# Mutational analysis of a minibinder against GreA

The target was the transcription elongation factor GreA from *Pseudomonas*.

Target sequence: MTTDTQVLIIPVIVQPAEGATEQNKVKVSGTAKAGAVVTIAKAGDHNHWFLKVVAAAADGRWAGTFGEDLPQGVHKIQAQQMLNGVVSPWSSVRTFKVD

Starting binder sequence: QNQSSSALSAQIIKNGVSLLKDIVQQGLKLGKSEKFIKNNVLTALEAAKEALGSEKDFENLIKSIGFDYSKYKSEEEVEKLVDDIVEKFKKEAQ

Here is the predicted structure of the unmutated complex.
Amino acid sequence: MTTDTQVLIIPVIVQPAEGATEQNKVKVSGTAKAGAVVTIAKAGDHNHWFLKVVAAAADGRWAGTFGEDLPQGVHKIQAQQMLNGVVSPWSSVRTFKVD
Amino acid sequence: QNQSSSALSAQIIKNGVSLLKDIVQQGLKLGKSEKFIKNNVLTALEAAKEALGSEKDFENLIKSIGFDYSKYKSEEEVEKLVDDIVEKFKKEAQ
Repeated sequence: MTTDTQVLIIPVIVQPAEGATEQNKVKVSGTAKAGAVVTIAKAGDHNHWFLKVVAAAADGRWAGTFGEDLPQGVHKIQAQQMLNGVVSPWSSVRTFKVD
Repeated sequence: QNQSSSALSAQIIKNGVSLLKDIVQQGLKLGKSEKFIKNNVLTALEAAKEALGSEKDFENLIKSIGFDYSKYKSEEEVEKLVDDIVEKFKKEAQ
């Protein structure tokens, strides 16, 4: 058995770090498969997406800025990627605070 | 690394165009504001430009949407490009 049979590529959220305090407009970053489309959405309400970006060809890095301000307080997000029509599971919840 | 950049660039161009269309059309379907949609189009364009790492490849992405990037190279004209992309994909949804 090779690693490719067990790996469901879940994108990784790097920023915001867990528990970080952010300012609007929130910036996010992480990694995914090169060329994949990454969606960042509200945990538990994935139709409420904040951002969609393509991950870089060279290293799978992605980054972006949310399309609107978030209310002050605690927010929870998840990331999912899509490549060649296949979607990944949603990531673990990332929690951060907006001041 | 350089050997795959042309093939990955083509993939990123295709995915980037599809993504921009999805931002506009899904955003409208879900009742997102025009400001939200435009900000996300801008962010997706910036991400795609960085992901491609090449001005020429980014010009090709814009060309495959249907626009001539040379008309939008000033900072003031980037907002116009965003507006034009949003309008194009809004009309395709109509």

All structures and binding outcomes were computed, and none was measured.

## Asn39 to Glu

Mutating Asn39 to Glu likely made the binder far looser than the starting design, the first reference. On helix 2, Asn39 had hydrogen-bonded to the backbone of target Gly67. Glutamate, whose side chain cannot donate such a bond, formed a salt bridge with target Lys25 instead. Neither this nor a new hydrogen bond from binder Gln26 to target Trp49 appeared to compensate.

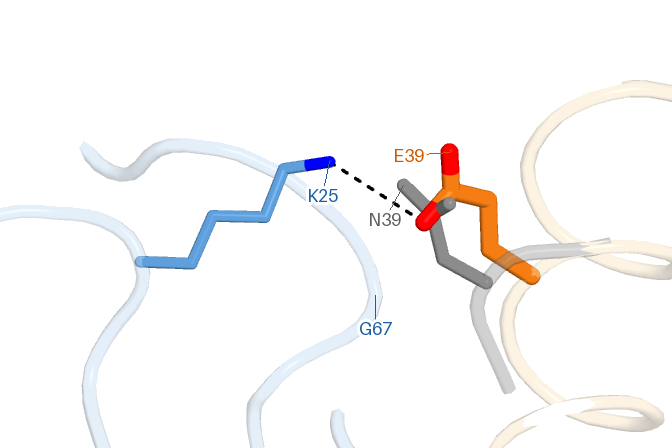
Asn39 (gray) to Glu (orange), with target Lys25 and Gly67 in blue. Dashes in these pictures mark polar contacts in a single prediction; the text counts only contacts that most of the models share.

## Asn39 to Trp

After mutation of Asn39 to Trp, the binder was predicted to bind far more loosely. The indole lay across target Thr65, Phe66 and Gly67 and hydrogen-bonded to the Thr65 backbone, while binder Thr43 left target Gly64. Broader contact apparently could not replace the bond to Gly67.

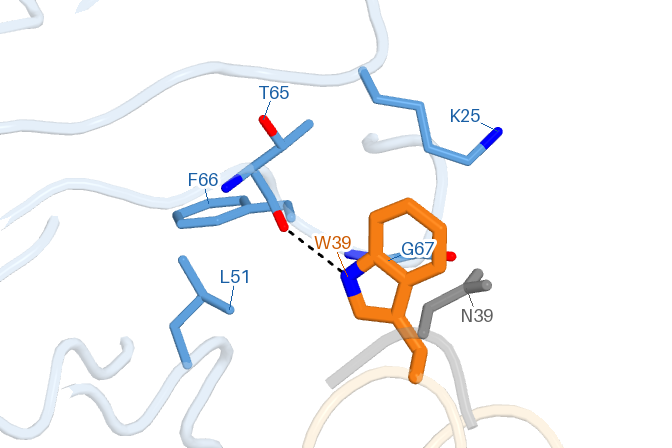
Asn39 to Trp, beside target Thr65, Phe66 and Gly67.

## Leu19 to Ala

The predicted effect of Leu19 to Ala was improved target engagement. From helix 1, leucine had reached target Val37, Lys52 and Val53, whereas alanine met only Val37. However, binder Asp22 now rested against target Lys52, and binder Gln11 against target Leu83, suggesting that the smaller side chain let the helix settle better. This variant became the reference.

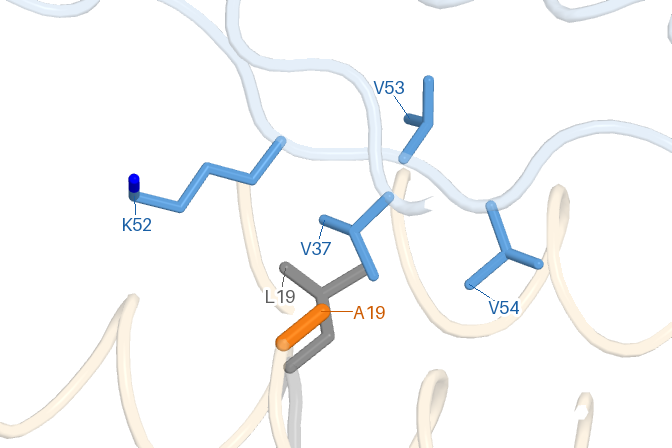
Leu19 to Ala, with target Val37, Lys52 and Val53.

## Asn39 to Glu, repeated

When Asn39 to Glu was introduced into the new reference, predicted binding declined sharply. Glutamate again lost the hydrogen bond to target Gly67, and this time only grazed that residue and formed no salt bridge.

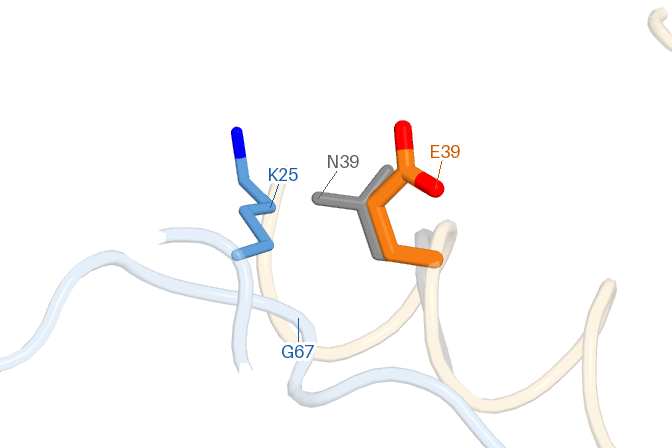
Asn39 to Glu, near target Lys25 and Gly67.

## Asn39 to Leu

Asn39 to Leu likely produced a much looser binder than the reference. Leucine, similar in size but nonpolar, touched target Gly67 without bonding to it. Binder Gln11 also lost its hydrogen bond to target Asn84, and binder Thr43 its contact with target Gly64. Every replacement of Asn39 had removed the Gly67 backbone bond, making that loss the probable common cause.

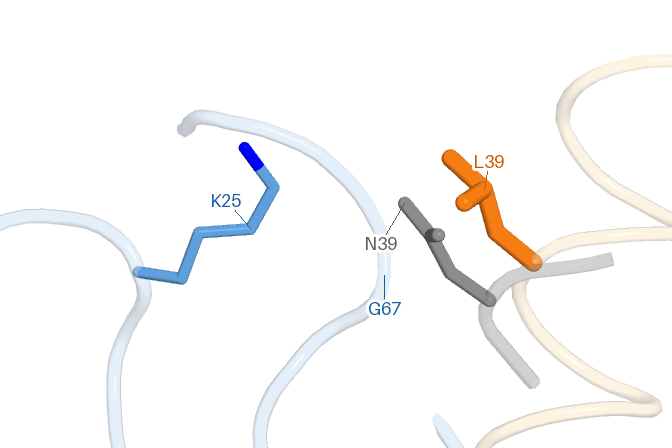
Asn39 to Leu, with target Lys25 and Gly67.

## Asn40 to Tyr

After Asn40 was changed to Tyr, binding was expected to be far weaker. This helix 2 asparagine had lightly brushed target Trp49 through Lys52, as well as Gly67. There may have been no room for a ring, but the variant could not be placed reliably on the target, so the cause remained uncertain.

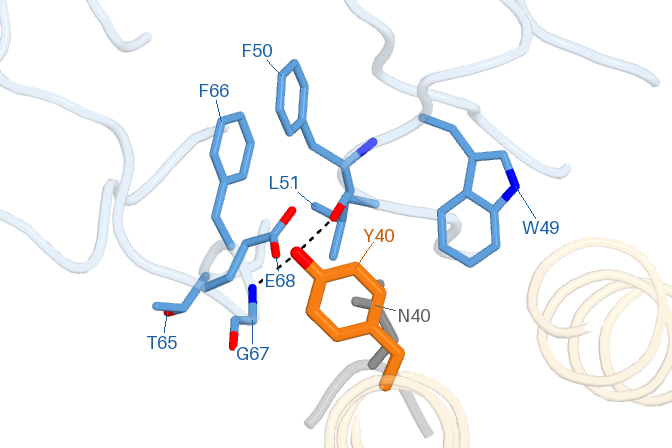
Asn40 to Tyr, with target residues including Trp49, Phe50, Leu51 and Gly67.

## Ile23 to Tyr

The computed effect of Ile23 to Tyr was greatly reduced engagement. On helix 1, isoleucine had lain against target Trp49 and Lys52, whose ring and long aliphatic stem suit a hydrophobic partner. The longer tyrosine perhaps disrupted that fit, although the modelled complex was too uncertain to show this.

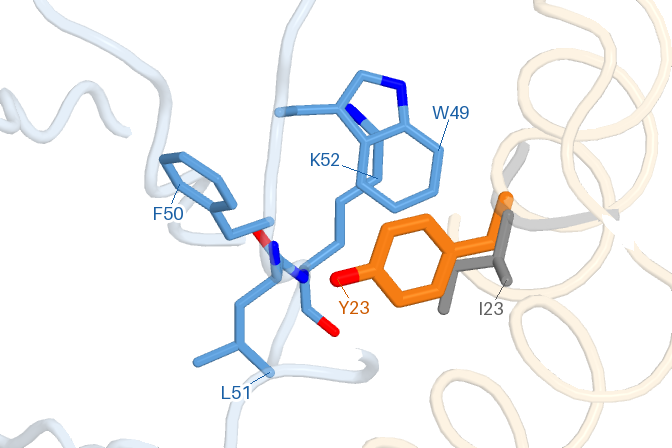
Ile23 to Tyr, superimposed on the earlier design's pose, with target Trp49 through Lys52.

## Gly27 to Tyr

When Gly27 to Tyr was introduced, modelled binding fell steeply. Gly27, on helix 1, had only skimmed target Trp49, and its lack of a side chain may have left space for the indole. No dependable binding arrangement emerged to test that explanation.

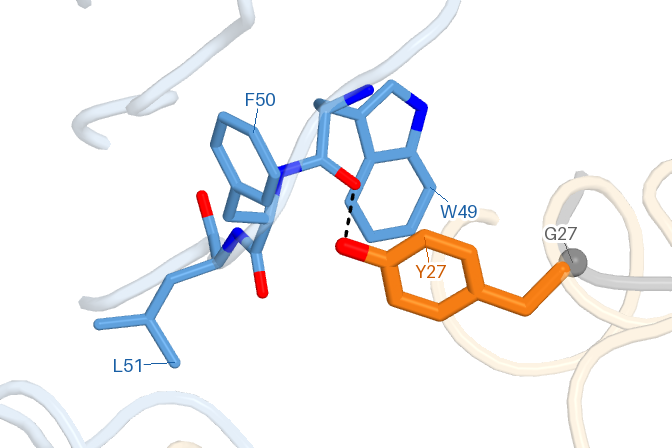
Gly27 to Tyr, beside target Trp49, Phe50 and Leu51.

## Ala51 to Trp

Ala51 to Trp likely made the binder far looser. In the reference, this helix 2 alanine sat against target Ala56 and shared a backbone-to-backbone hydrogen bond with target Ala57. Tryptophan kept Ala56 and reached target Arg61, but the hydrogen bond disappeared, as did the contact of binder Leu8 with Ala57.

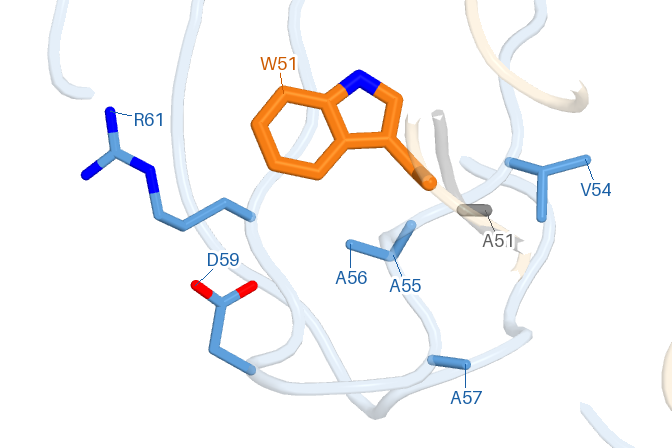
Ala51 to Trp, with target Ala56, Ala57 and Arg61.

## Ile12 to Gln

After mutation of Ile12 to Gln, the binder was predicted to hold the target much more weakly. Isoleucine, on helix 1, had covered target Gly35, Val54 and Ala57. A polar amide plausibly suited this nonpolar patch poorly, but the variant's placement was too doubtful to interpret.

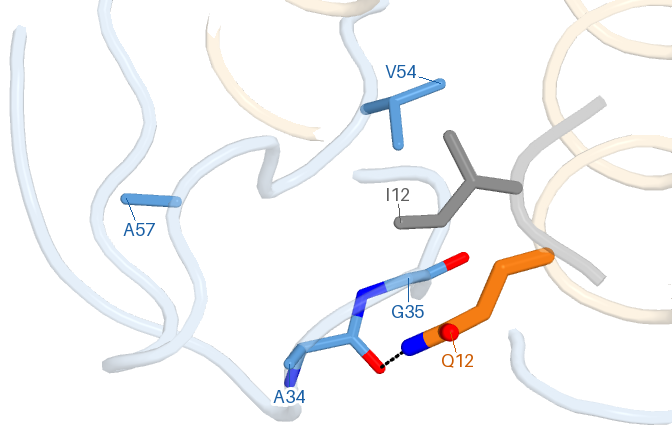
Ile12 to Gln, near target Ala34, Gly35, Val54 and Ala57.

## Ala51 to Phe

The modelled effect of Ala51 to Phe was a large reduction in engagement. The ring spread over target Ala56, Ala57 and Arg61 through Ala63, and binder Ile12, Asn15 and Thr43 gained contacts. However, binder Leu8 and Ile12 left target Ala57, and binder Ala47 left target Val53. As with tryptophan, the backbone bond to Ala57 vanished, suggesting that bulk here held the main chains apart.

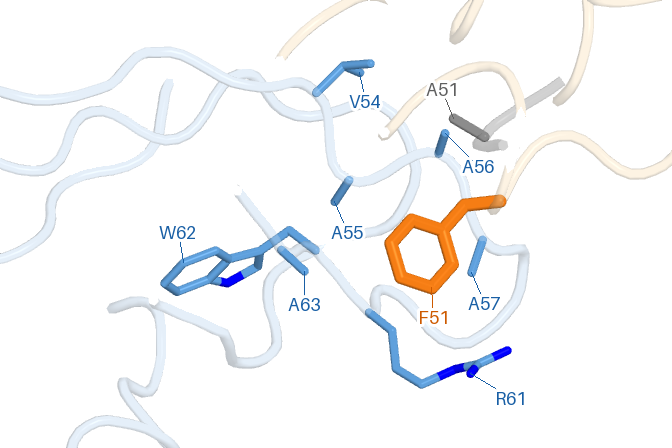
Ala51 to Phe, with target Ala56, Ala57, Arg61, Trp62 and Ala63.

## Lys35 to Ile

When Lys35 to Ile was introduced, predicted binding held about steady. The mutation removed a positive charge on helix 2 near target Lys25, and isoleucine made only glancing contact with target Gly67. The repulsion had presumably cost little, and the reference was retained.

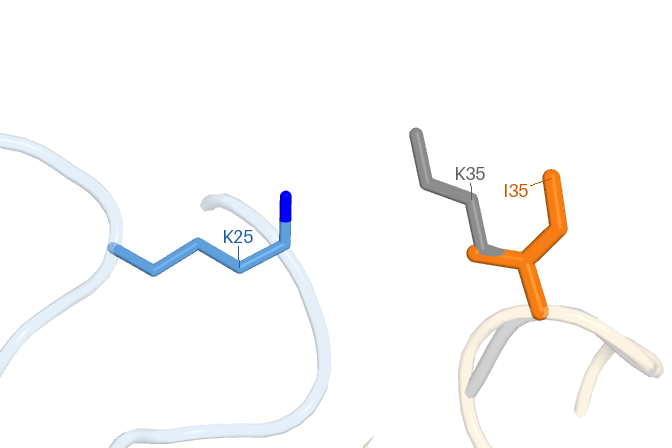
Lys35 to Ile, beside target Lys25.

## Ala44 to Asn

Ala44 to Asn likely gave a looser binder. Alanine, on helix 2, had scarcely reached target Lys52 and Val53. Asparagine hydrogen-bonded to the Lys52 backbone, and binder Asn40 gained contact with target Leu51, but binder Ile12 and Ala47 parted from target Val54 and Val53, respectively. The lost hydrophobic packing seemed to outweigh the added bond.

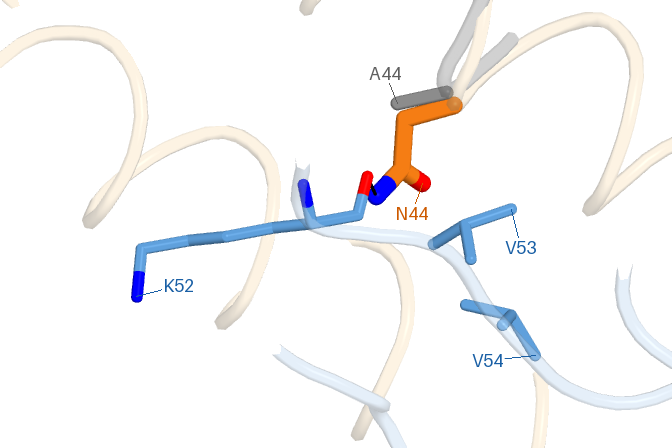
Ala44 to Asn, with target Lys52, Val53 and Val54.

## Ala47 to Phe

After Ala47 was replaced by Phe, the binder was expected to bind far more loosely. The alanine methyl on helix 2 had rested on target Val53. The ring instead lay over target Ala63 and Gly64, and binder Thr43 lost Gly64, suggesting that phenylalanine was too large for the original site.

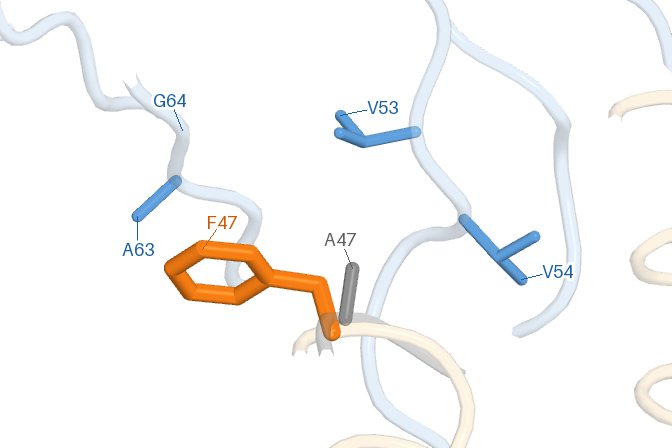
Ala47 to Phe, near target Val53, Ala63 and Gly64.

## Phe36 to Asp

The predicted effect of Phe36 to Asp was improved engagement. On helix 2, phenylalanine had contacted target Trp49, Phe50, Gly67 and Glu68. Aspartate kept only the last two and brought a like charge near Glu68, while binder Thr43 lost target Gly64. However, binder Leu30 and Lys32 now closed against Trp49, with Lys32 hydrogen-bonding to its backbone. The benefit may therefore have come from vacating space for these neighbours. This variant, which also carried Ala19, became the reference.

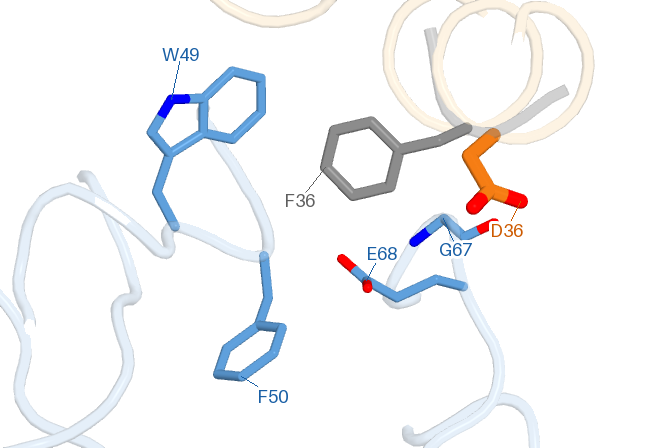
Phe36 to Asp, with target Trp49, Phe50, Gly67 and Glu68.

## Thr43 to Phe

When Thr43 to Phe was introduced, computed binding stayed about the same. On helix 2, threonine had touched target Leu51 and hydrogen-bonded to the backbone of target Thr65. Phenylalanine instead covered target Lys25 and Thr65 through Gly67, while binder Gln11, Ile12 and Asp36 gave up contacts. Gains and losses apparently balanced, and the mutation was not kept.

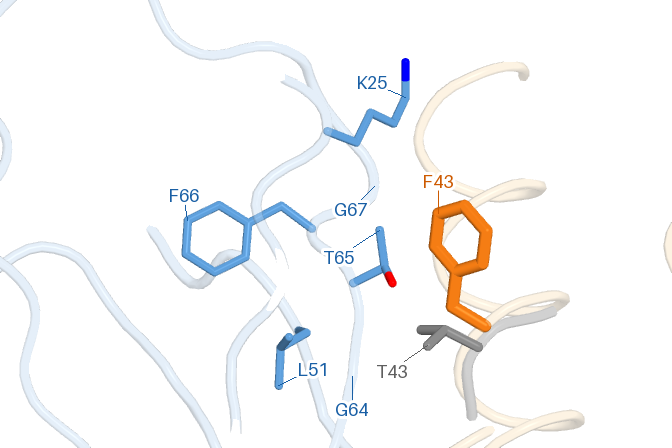
Thr43 to Phe, with target Lys25, Leu51 and Gly64 through Gly67.

## Ala19 to His

Ala19 to His likely made the binder looser than the reference. Histidine kept target Val37 and reached target Lys52, but binder Asp22 lost Lys52, binder Gln11 lost target Leu83, and binder Asn15 lost its hydrogen bond to the target Gly35 backbone. Like leucine, a larger residue here seemed to make contacts at its neighbours' expense.

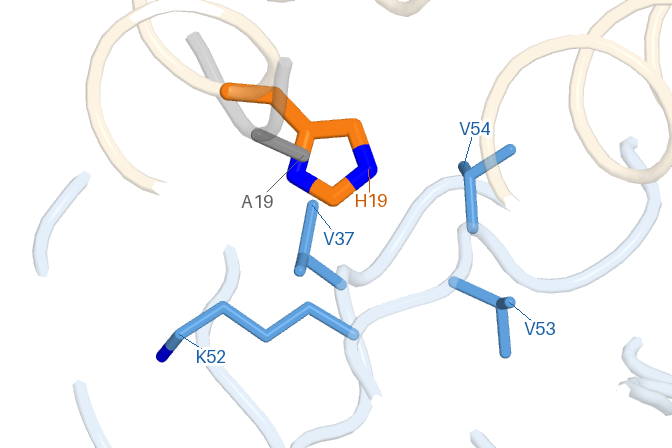
Ala19 to His, beside target Val37, Lys52 and Val53.

## The final design and the target's preferences

The best design combined Leu19 to Ala with Phe36 to Asp. Its interface was confidently modelled, and it was predicted to bind far better than the starting design.

Final binder sequence: QNQSSSALSAQIIKNGVSALKDIVQQGLKLGKSEKDIKNNVLTALEAAKEALGSEKDFENLIKSIGFDYSKYKSEEEVEKLVDDIVEKFKKEAQ

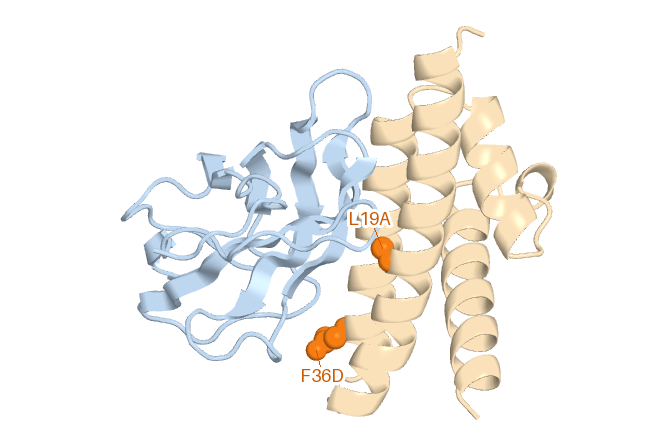
The final complex, with the target pale blue, the binder pale orange and the mutated side chains, Ala19 and Asp36, as orange spheres.

The predictions favored two helices that combined close nonpolar packing with hydrogen bonds to the target backbone. On helix 1, aliphatic Leu8 and Ile12 covered the patch around target Ala57, while Ile23 and Leu30 met target Trp49, joined by binder Gln26 and Lys32. Small polar side chains supplied backbone bonds: binder Asn15, Asn39, Asn40 and Thr43 engaged target Gly35, Gly67, Phe50 and Thr65, respectively. Asn39 tolerated none of the replacements tried, whereas binder positions 35 and 43 each accepted a hydrophobic one without gain.

Elsewhere on the binder, the predictions favored small residues: alanine at 19, 44, 47 and 51, glycine at 27, and aspartate over phenylalanine at 36. They disfavored glutamine at 12 and the aromatic rings tried at 23, 27, 39, 40, 47 and 51. Above all, they argued against enlarging a side chain to gain local contacts at the cost of its neighbours' packing or an existing bond to the target backbone.